Mutations in a minibinder designed against a putative addiction module antidote protein

The target is a putative addiction module antidote protein from Hyphomicrobiales.

Target sequence: MTIKTIPYDPADDLTDEQDQVEFLAEAFASGDQKFIAAALGAVARARGMSMIAEKAGVTRPALYKALSEAGDPQLSTLLGVVHALGLRLAVEPLAHSAE

Starting binder sequence: ESERERQIRIIKELIRIAERNGKTLHAKLLKKLLERIENDPNYKIKPISEGSTFRYMMEHDFGDDPDFKKLLKQ

Computed backbone of the complex, before any changes:
Amino acid sequence: MTIKTIPYDPADDLTDEQDQVEFLAEAFASGDQKFIAAALGAVARARGMSMIAEKAGVTRPALYKALSEAGDPQLSTLLGVVHALGLRLAVEPLAHSAE
Amino acid sequence: ESERERQIRIIKELIRIAERNGKTLHAKLLKKLLERIENDPNYKIKPISEGSTFRYMMEHDFGDDPDFKKLLKQ
Repeated sequence: MTIKTIPYDPADDLTDEQDQVEFLAEAFASGDQKFIAAALGAVARARGMSMIAEKAGVTRPALYKALSEAGDPQLSTLLGVVHALGLRLAVEPLAHSAE
Repeated sequence: ESERERQIRIIKELIRIAERNGKTLHAKLLKKLLERIENDPNYKIKPISEGSTFRYMMEHDFGDDPDFKKLLKQ
């Protein structure tokens, strides 16, 4: 319907690196694979897909496919993209009531 | 209402919904989009494509908001 026809890619406005990091952090916190893949794709497009693909060691078509909503990137691709963005993944315990 | 006017109206409503739901980054991105559209009459919003990050983002973060549900029916 109406919302389905709004042609917008958030990559067009994710020009601030702090916004890019916040966007990715929200996606990873969701635990939703499709959201994570799509969010990495948006940030990669904002930074330059050719540059990210080169640094991650994959072709541009492979990167586009892996980082789409329908994509299921292998762990190596995910880590390569994260590192190409100048980031690293870390794990933290889930927050509980102050114990 | 022209297609451009409809898109502006929908984006403004999405900004309101994002702010109400505490999604400040989403609201910031939508405000940048709105500014670009309002300040450039030749700006062409990209077509929603299969796997659209924008649509998925809105549904993931706002899917249960009753005003978002109403907006989807327009």

All structures and effects described here are computed, from models assessed at the binding interface, and none is measured.

The first mutant puts arginine in place of Leu25 and phenylalanine in place of Leu29, both in helix 2 of the starting binder. That binder is the initial template, and its contacts are unknown because it cannot be placed reliably on the target. With these mutations present, its hold is predicted to loosen. The mutant's placement is also uncertain, so no contact explains the loss.

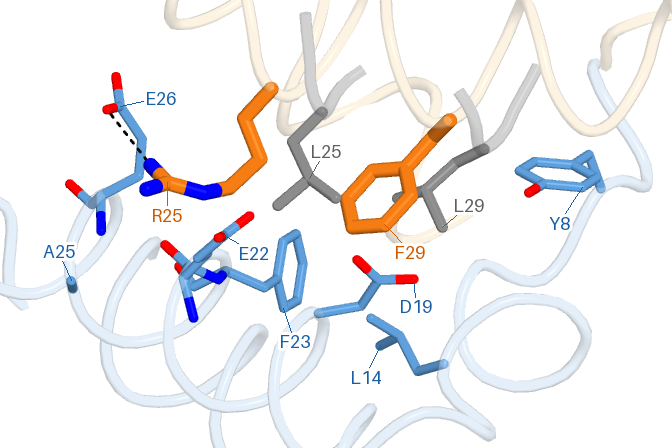
Binder Arg25 and Phe29 near target Asp19, Glu22 and Phe23, with old side chains in gray, new ones in orange and target residues in blue. Only one of the repeated predictions is pictured each time, with dashes for its possible hydrogen bonds; the text follows the consensus of the predictions, so the two can differ.

Glutamate in place of Lys32 reverses a charge in helix 2, and arginine in place of Leu71 adds one to helix 4. Carrying both, the design is expected to bind more weakly than the template. No dependable binding mode emerges to suggest why.

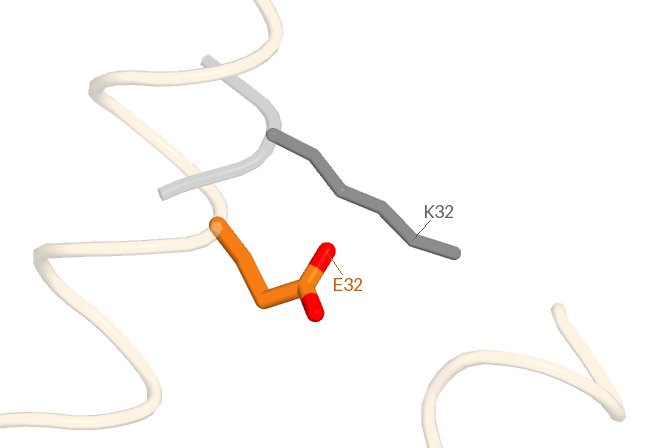
Glutamate in place of Lys32, with the template overlaid on the mutant's pose.

The next mutant has valine in place of Leu33 in helix 2 and isoleucine in place of Leu71. Its modelled binding stays about level. Both exchanges preserve hydrophobic character, and the interface remains undefined.

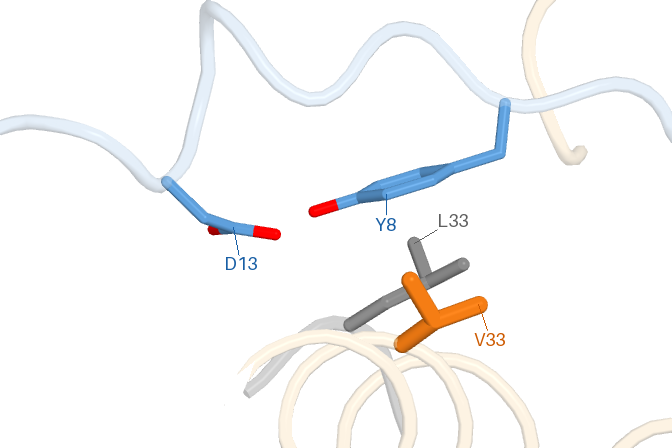
Valine in place of Leu33, near target Tyr8 and Asp13.

Alanine in place of Leu29 and isoleucine in place of Phe54, in helix 3, shrink two hydrophobic side chains. Provided both are present, the binder's hold is expected to loosen. Less nonpolar surface is available for burial, but without a reliable pose the cause remains open.

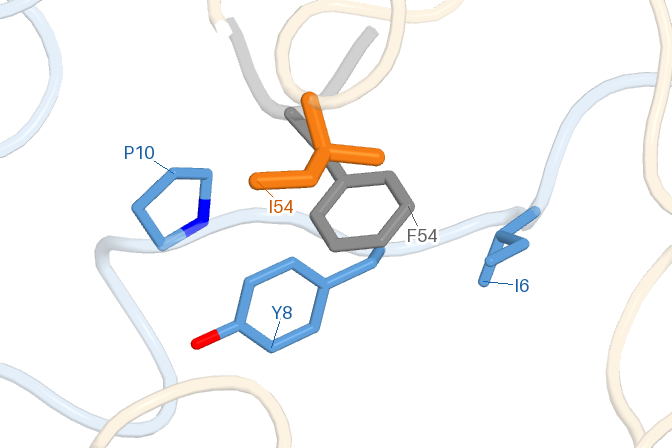
Isoleucine in place of Phe54, near target Ile6, Tyr8 and Pro10.

Methionine in place of Arg36 in helix 2, histidine in place of Lys46 in the following loop, and tyrosine in place of Lys73 in helix 4 all reduce the binder's positive charge. Carrying them, the design is predicted to bind much like the template. Where it sits on the target is still unclear.

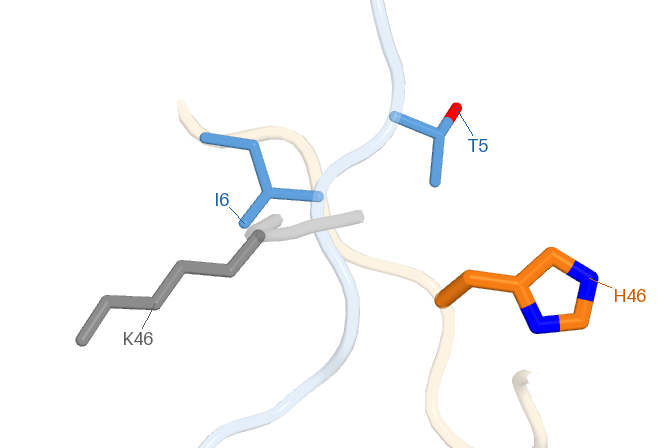
Histidine in place of Lys46, near target Thr5 and Ile6, with the template overlaid on the mutant's pose.

Tyrosine in place of Leu29 brings an aromatic ring to helix 2, while glutamate in place of Asp61 lengthens an acidic side chain in helix 3. Computed binding, given this pair, stays roughly level. The charge at position 61 is preserved, and no contacts can be assigned.

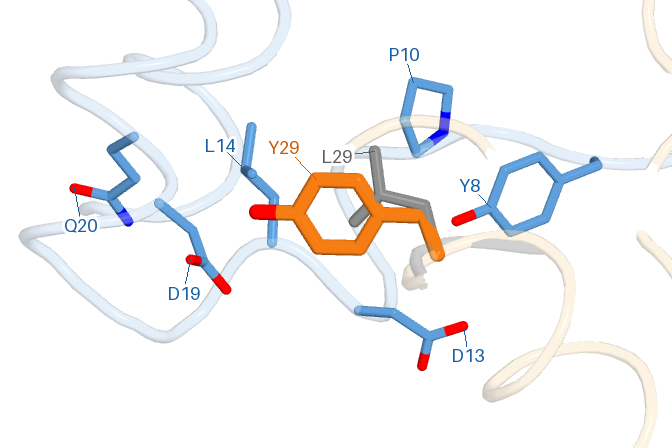
Tyrosine in place of Leu29, near target Tyr8, Asp13, Leu14 and Asp19.

Another mutant has glutamine in place of Arg36 and methionine in place of the loop residue Ile48. With these present, the predicted hold is essentially unchanged, and the binder's position is again unresolved.

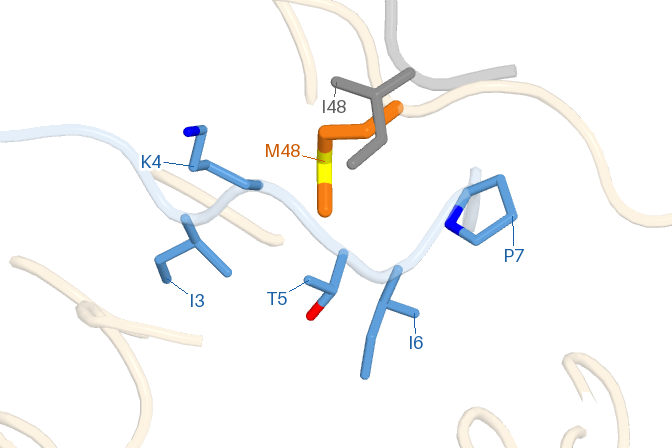
Methionine in place of Ile48, near target Ile3 through Pro7.

Lysine in place of Arg6 in helix 1 and valine in place of Ile45 in the loop are both conservative exchanges. Carrying them, the design is expected to bind about as well as the template. Its pose is unreliable, and the starting sequence remains the template.

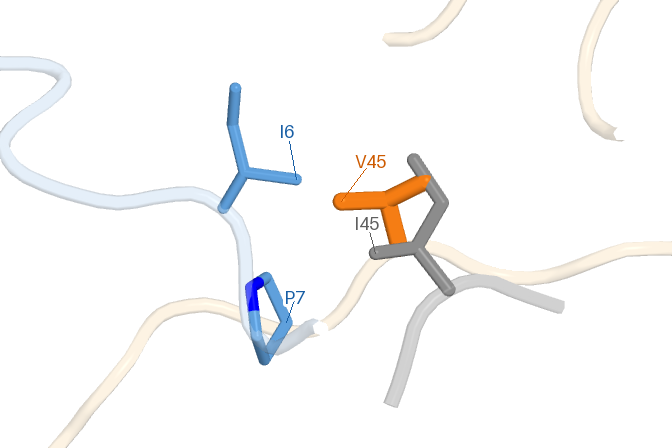
Valine in place of Ile45, near target Ile6 and Pro7, with the template overlaid on the mutant's pose.

Isoleucine in place of Leu25 and phenylalanine in place of His26 alter adjacent positions in helix 2, neither with known contacts. Given these mutations, predicted binding rises sharply, and the mutant becomes the template. The binder now adopts a defined pose. Its Ile25 rests against target Asp19, Glu22, Phe23 and Glu26, and its Phe26 meets target Phe23 and Phe35. Replacing a polar imidazole with a phenyl ring plausibly completes an aromatic cluster that anchors the helix, although neither mutation is tested alone.

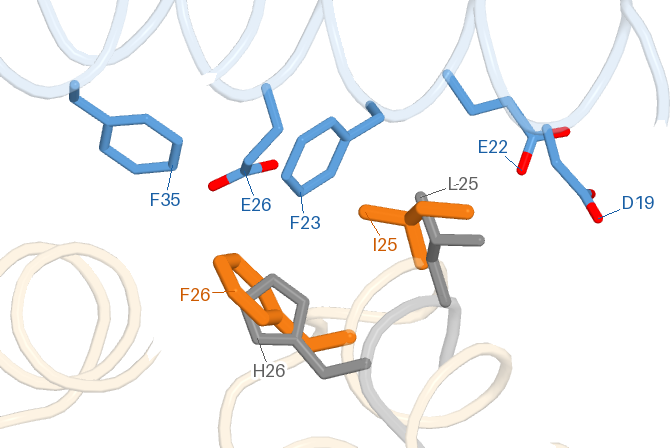
Isoleucine in place of Leu25 and phenylalanine in place of His26, with target Asp19, Glu22, Phe23, Glu26 and Phe35.

The next mutant combines isoleucine in place of Leu33, histidine in place of Lys46 and leucine in place of Asp61. In the template, Leu33 touches target Tyr8, and Lys46 lies against target Ile6 and Tyr8 while forming a salt bridge with Asp12. Binder Asp61 contacts target Phe35 and the similarly charged Glu26. Provided all three mutations are present, the modelled hold tightens, and they are carried forward.

Ile33 keeps the contact with target Tyr8. His46 gives up the salt bridge, but touches target Thr5 and makes a main-chain hydrogen bond with Ile6, which binder Lys44 and Ile45 also engage. Leu61 rests on target Phe35, and binder Lys23 reaches target Glu26. A likely contribution is that leucine removes repulsion between two acids and offers the ring a nonpolar partner, though the three effects cannot be separated.

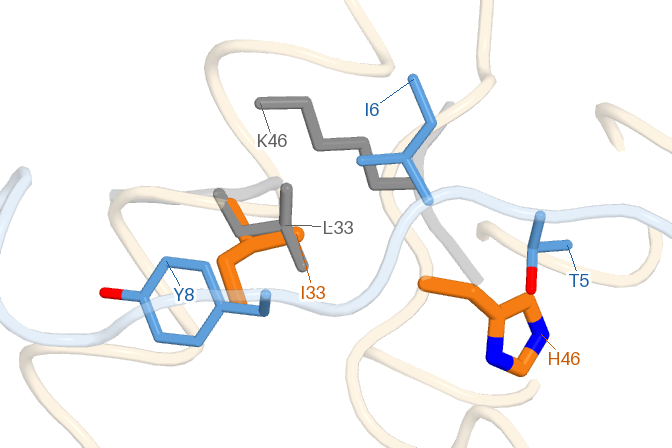
Histidine in place of Lys46 and isoleucine in place of Leu33, near target Thr5, Ile6 and Tyr8, with the template overlaid on the mutant's pose.

Arginine in place of Ile25 and histidine in place of Leu61 change two interface residues, the first touching target Asp19, Glu22 and Phe23 and the second target Phe35. Carrying both, the design is predicted to be a far weaker binder than the template, which is retained. The defined pose disappears. Arginine might seem suited to the nearby acids, but the result suggests that nonpolar packing against the target's phenylalanines matters more at one or both positions.

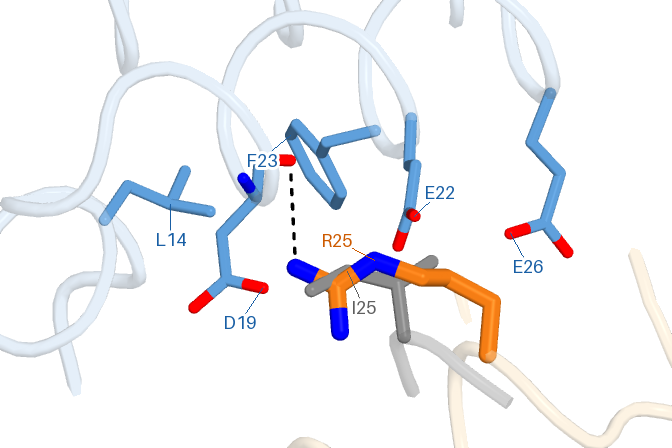
Arginine in place of Ile25, near target Leu14, Asp19, Glu22, Phe23 and Glu26.

In helix 3, tryptophan in place of Phe54 is paired with phenylalanine in place of Leu61. Phe54 lies against target Tyr8 and Pro10, and Leu61 against target Phe35. Computed binding, given these mutations, drops steeply, and neither is kept. Both new rings retain the old partners, while Phe61 also reaches target Glu26 and binder His60 meets target Ser30. Binder Met57, however, loses target Ala39. The larger side chains may keep the helix from seating closely, but these modest contact changes explain the size of the loss poorly.

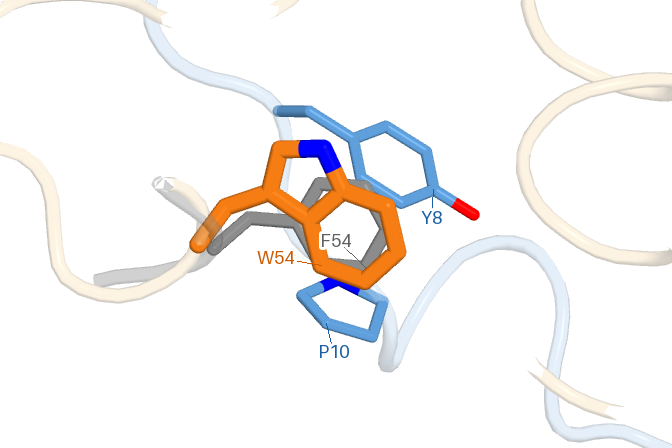
Tryptophan in place of Phe54, beside target Tyr8 and Pro10.

The loop after helix 2 next receives glutamate in place of Tyr43 and proline in place of Lys44. Tyr43 has no consistent partner on the target, whereas Lys44 forms a main-chain hydrogen bond with target Ile6. With both mutations present, the hold is predicted to tighten, and this mutant becomes the template.

Glu43 likewise makes no lasting contact, but Pro44 sits against target Lys4 and Ile6. Binder Ile45 shifts its packing from target Ile6 and Tyr8 to Ile3 and Thr5, and gains a main-chain hydrogen bond with Lys4. Elsewhere, binder Lys23 stops packing against target Glu26. Proline restricts the backbone and may settle the loop alongside the target's N-terminal segment, although a contribution from Glu43 cannot be excluded.

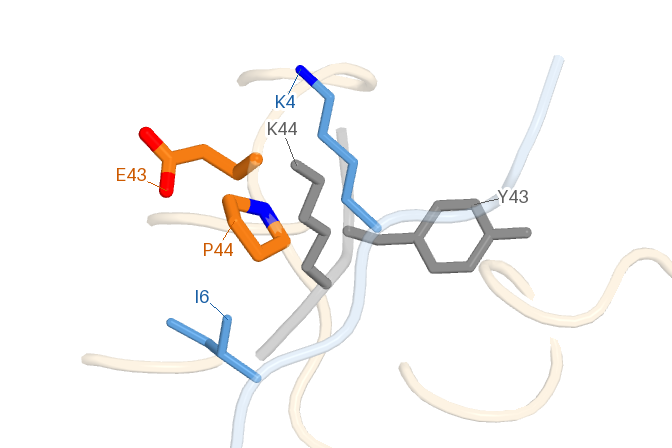
Proline in place of Lys44 and glutamate in place of Tyr43, with target Lys4 and Ile6.

Valine in place of Ala27 in helix 2 and leucine in place of Met58 in helix 3 affect residues that do not consistently touch the target. Carrying them, the design is expected to bind much as the template does, and they are not kept. Binder Lys23 regains its packing with target Glu26, but both new side chains stay outside the interface, which probably accounts for the neutral result.

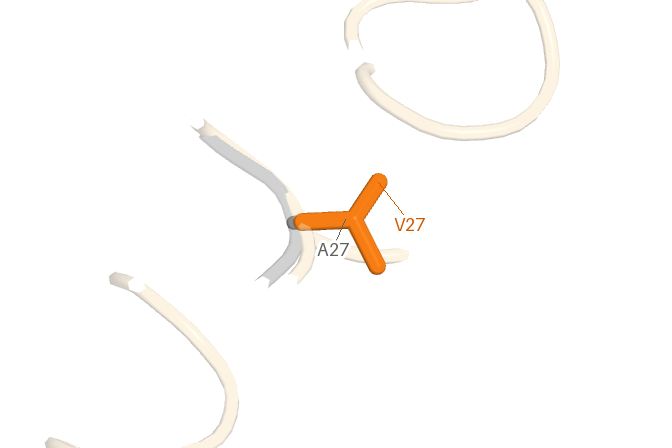
Valine in place of Ala27, with no target residue near enough to show.

A further mutant has alanine in place of Ser49, a loop residue with no regular target partner, and valine in place of His60, which contacts target Asp32 and Phe35 from helix 3. Modelled binding stays about level, and the template is unchanged. Ala49 remains unengaged and Val60 keeps both partners, while binder Tyr56 loses its contact with target Phe35. The imidazole at position 60 therefore appears dispensable.

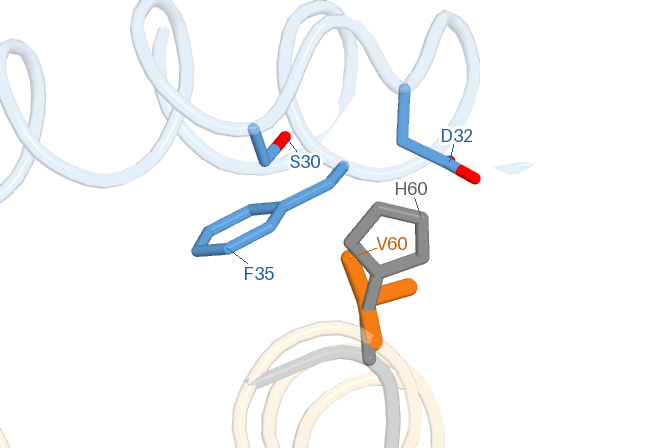
Valine in place of His60, near target Ser30, Asp32 and Phe35.

Tryptophan in place of Phe26, tyrosine in place of Ile33 and tyrosine in place of Leu61 enlarge three interface side chains. In the template, Phe26 touches target Phe23 and Phe35, Ile33 touches target Tyr8, and Leu61 touches target Phe35. With all three mutations present, the predicted hold loosens greatly.

Trp26 keeps target Phe23 but trades Phe35 for Tyr8, Tyr33 only grazes target Asp13, and Tyr61 moves from target Phe35 to Glu26. Binder Ile25 and Met57 gain contacts, but Phe54 loses target Pro10, and the hydrogen bonds from binder Thr53 to target Glu69 and from binder Tyr56 to target Asp32 disappear. The combined bulk probably pushes the binder out of its fit around Phe35.

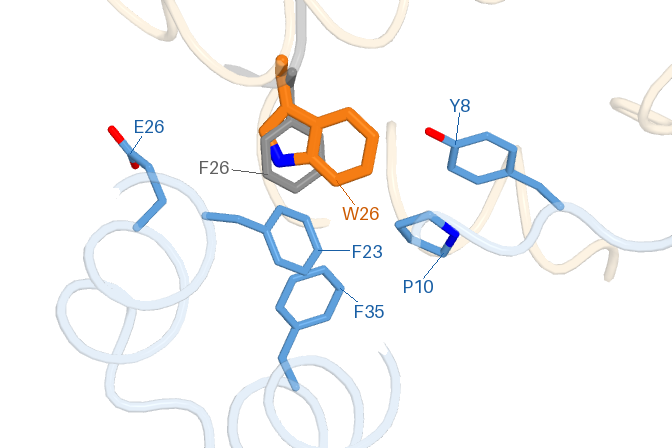
Tryptophan in place of Phe26, with target Tyr8, Pro10, Phe23, Glu26 and Phe35.

The best design overall is the last template, which carries Ile25, Phe26, Ile33, Glu43, Pro44, His46 and Leu61. It has a confidently modelled interface and is predicted to bind far better than the starting binder.

Final binder sequence: ESERERQIRIIKELIRIAERNGKTIFAKLLKKILERIENDPNEPIHPISEGSTFRYMMEHLFGDDPDFKKLLKQ

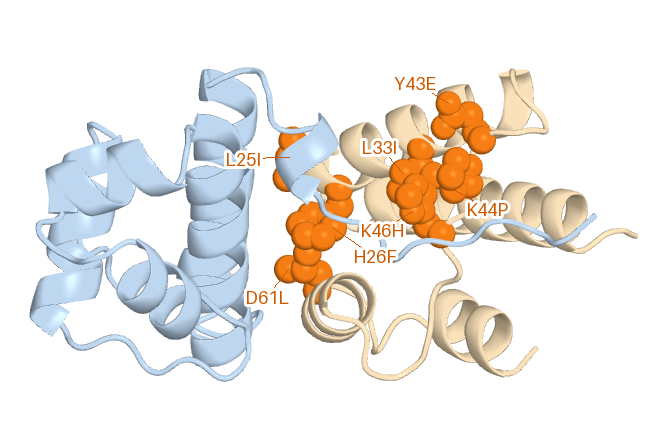
The final complex, with the target in pale blue, the binder in pale orange and side chains that differ from the start as orange spheres.

The predictions favor a binder that covers target Phe23 and Phe35 with closely fitting nonpolar side chains: isoleucine at 25, phenylalanine at 26, leucine at 29 and 61, and methionine at 57. Binder Ile33 and Phe54 extend this surface to target Tyr8, with Phe54 also covering Pro10. They also favor a loop with proline at 44, followed by residues that hydrogen-bond to the backbone of target Lys4 and Ile6. Around this core, polar residues meet the target's acids. Binder Lys23, Lys28 and Arg36 form salt bridges with target Glu26, Asp19 and Asp13, respectively, and binder Thr53 and Tyr56 hydrogen-bond to target Glu69 and Asp32, though the individual value of these contacts is untested.

Binder positions 27, 49, 58 and 60 appear to tolerate the exchanges tried. The predictions argue against arginine at 25, an acid or histidine at 61, and enlarging the side chains at 26, 33, 54 and 61 with bulky rings. Since every mutant carries several changes, these preferences are firmer for the combinations than for any single residue.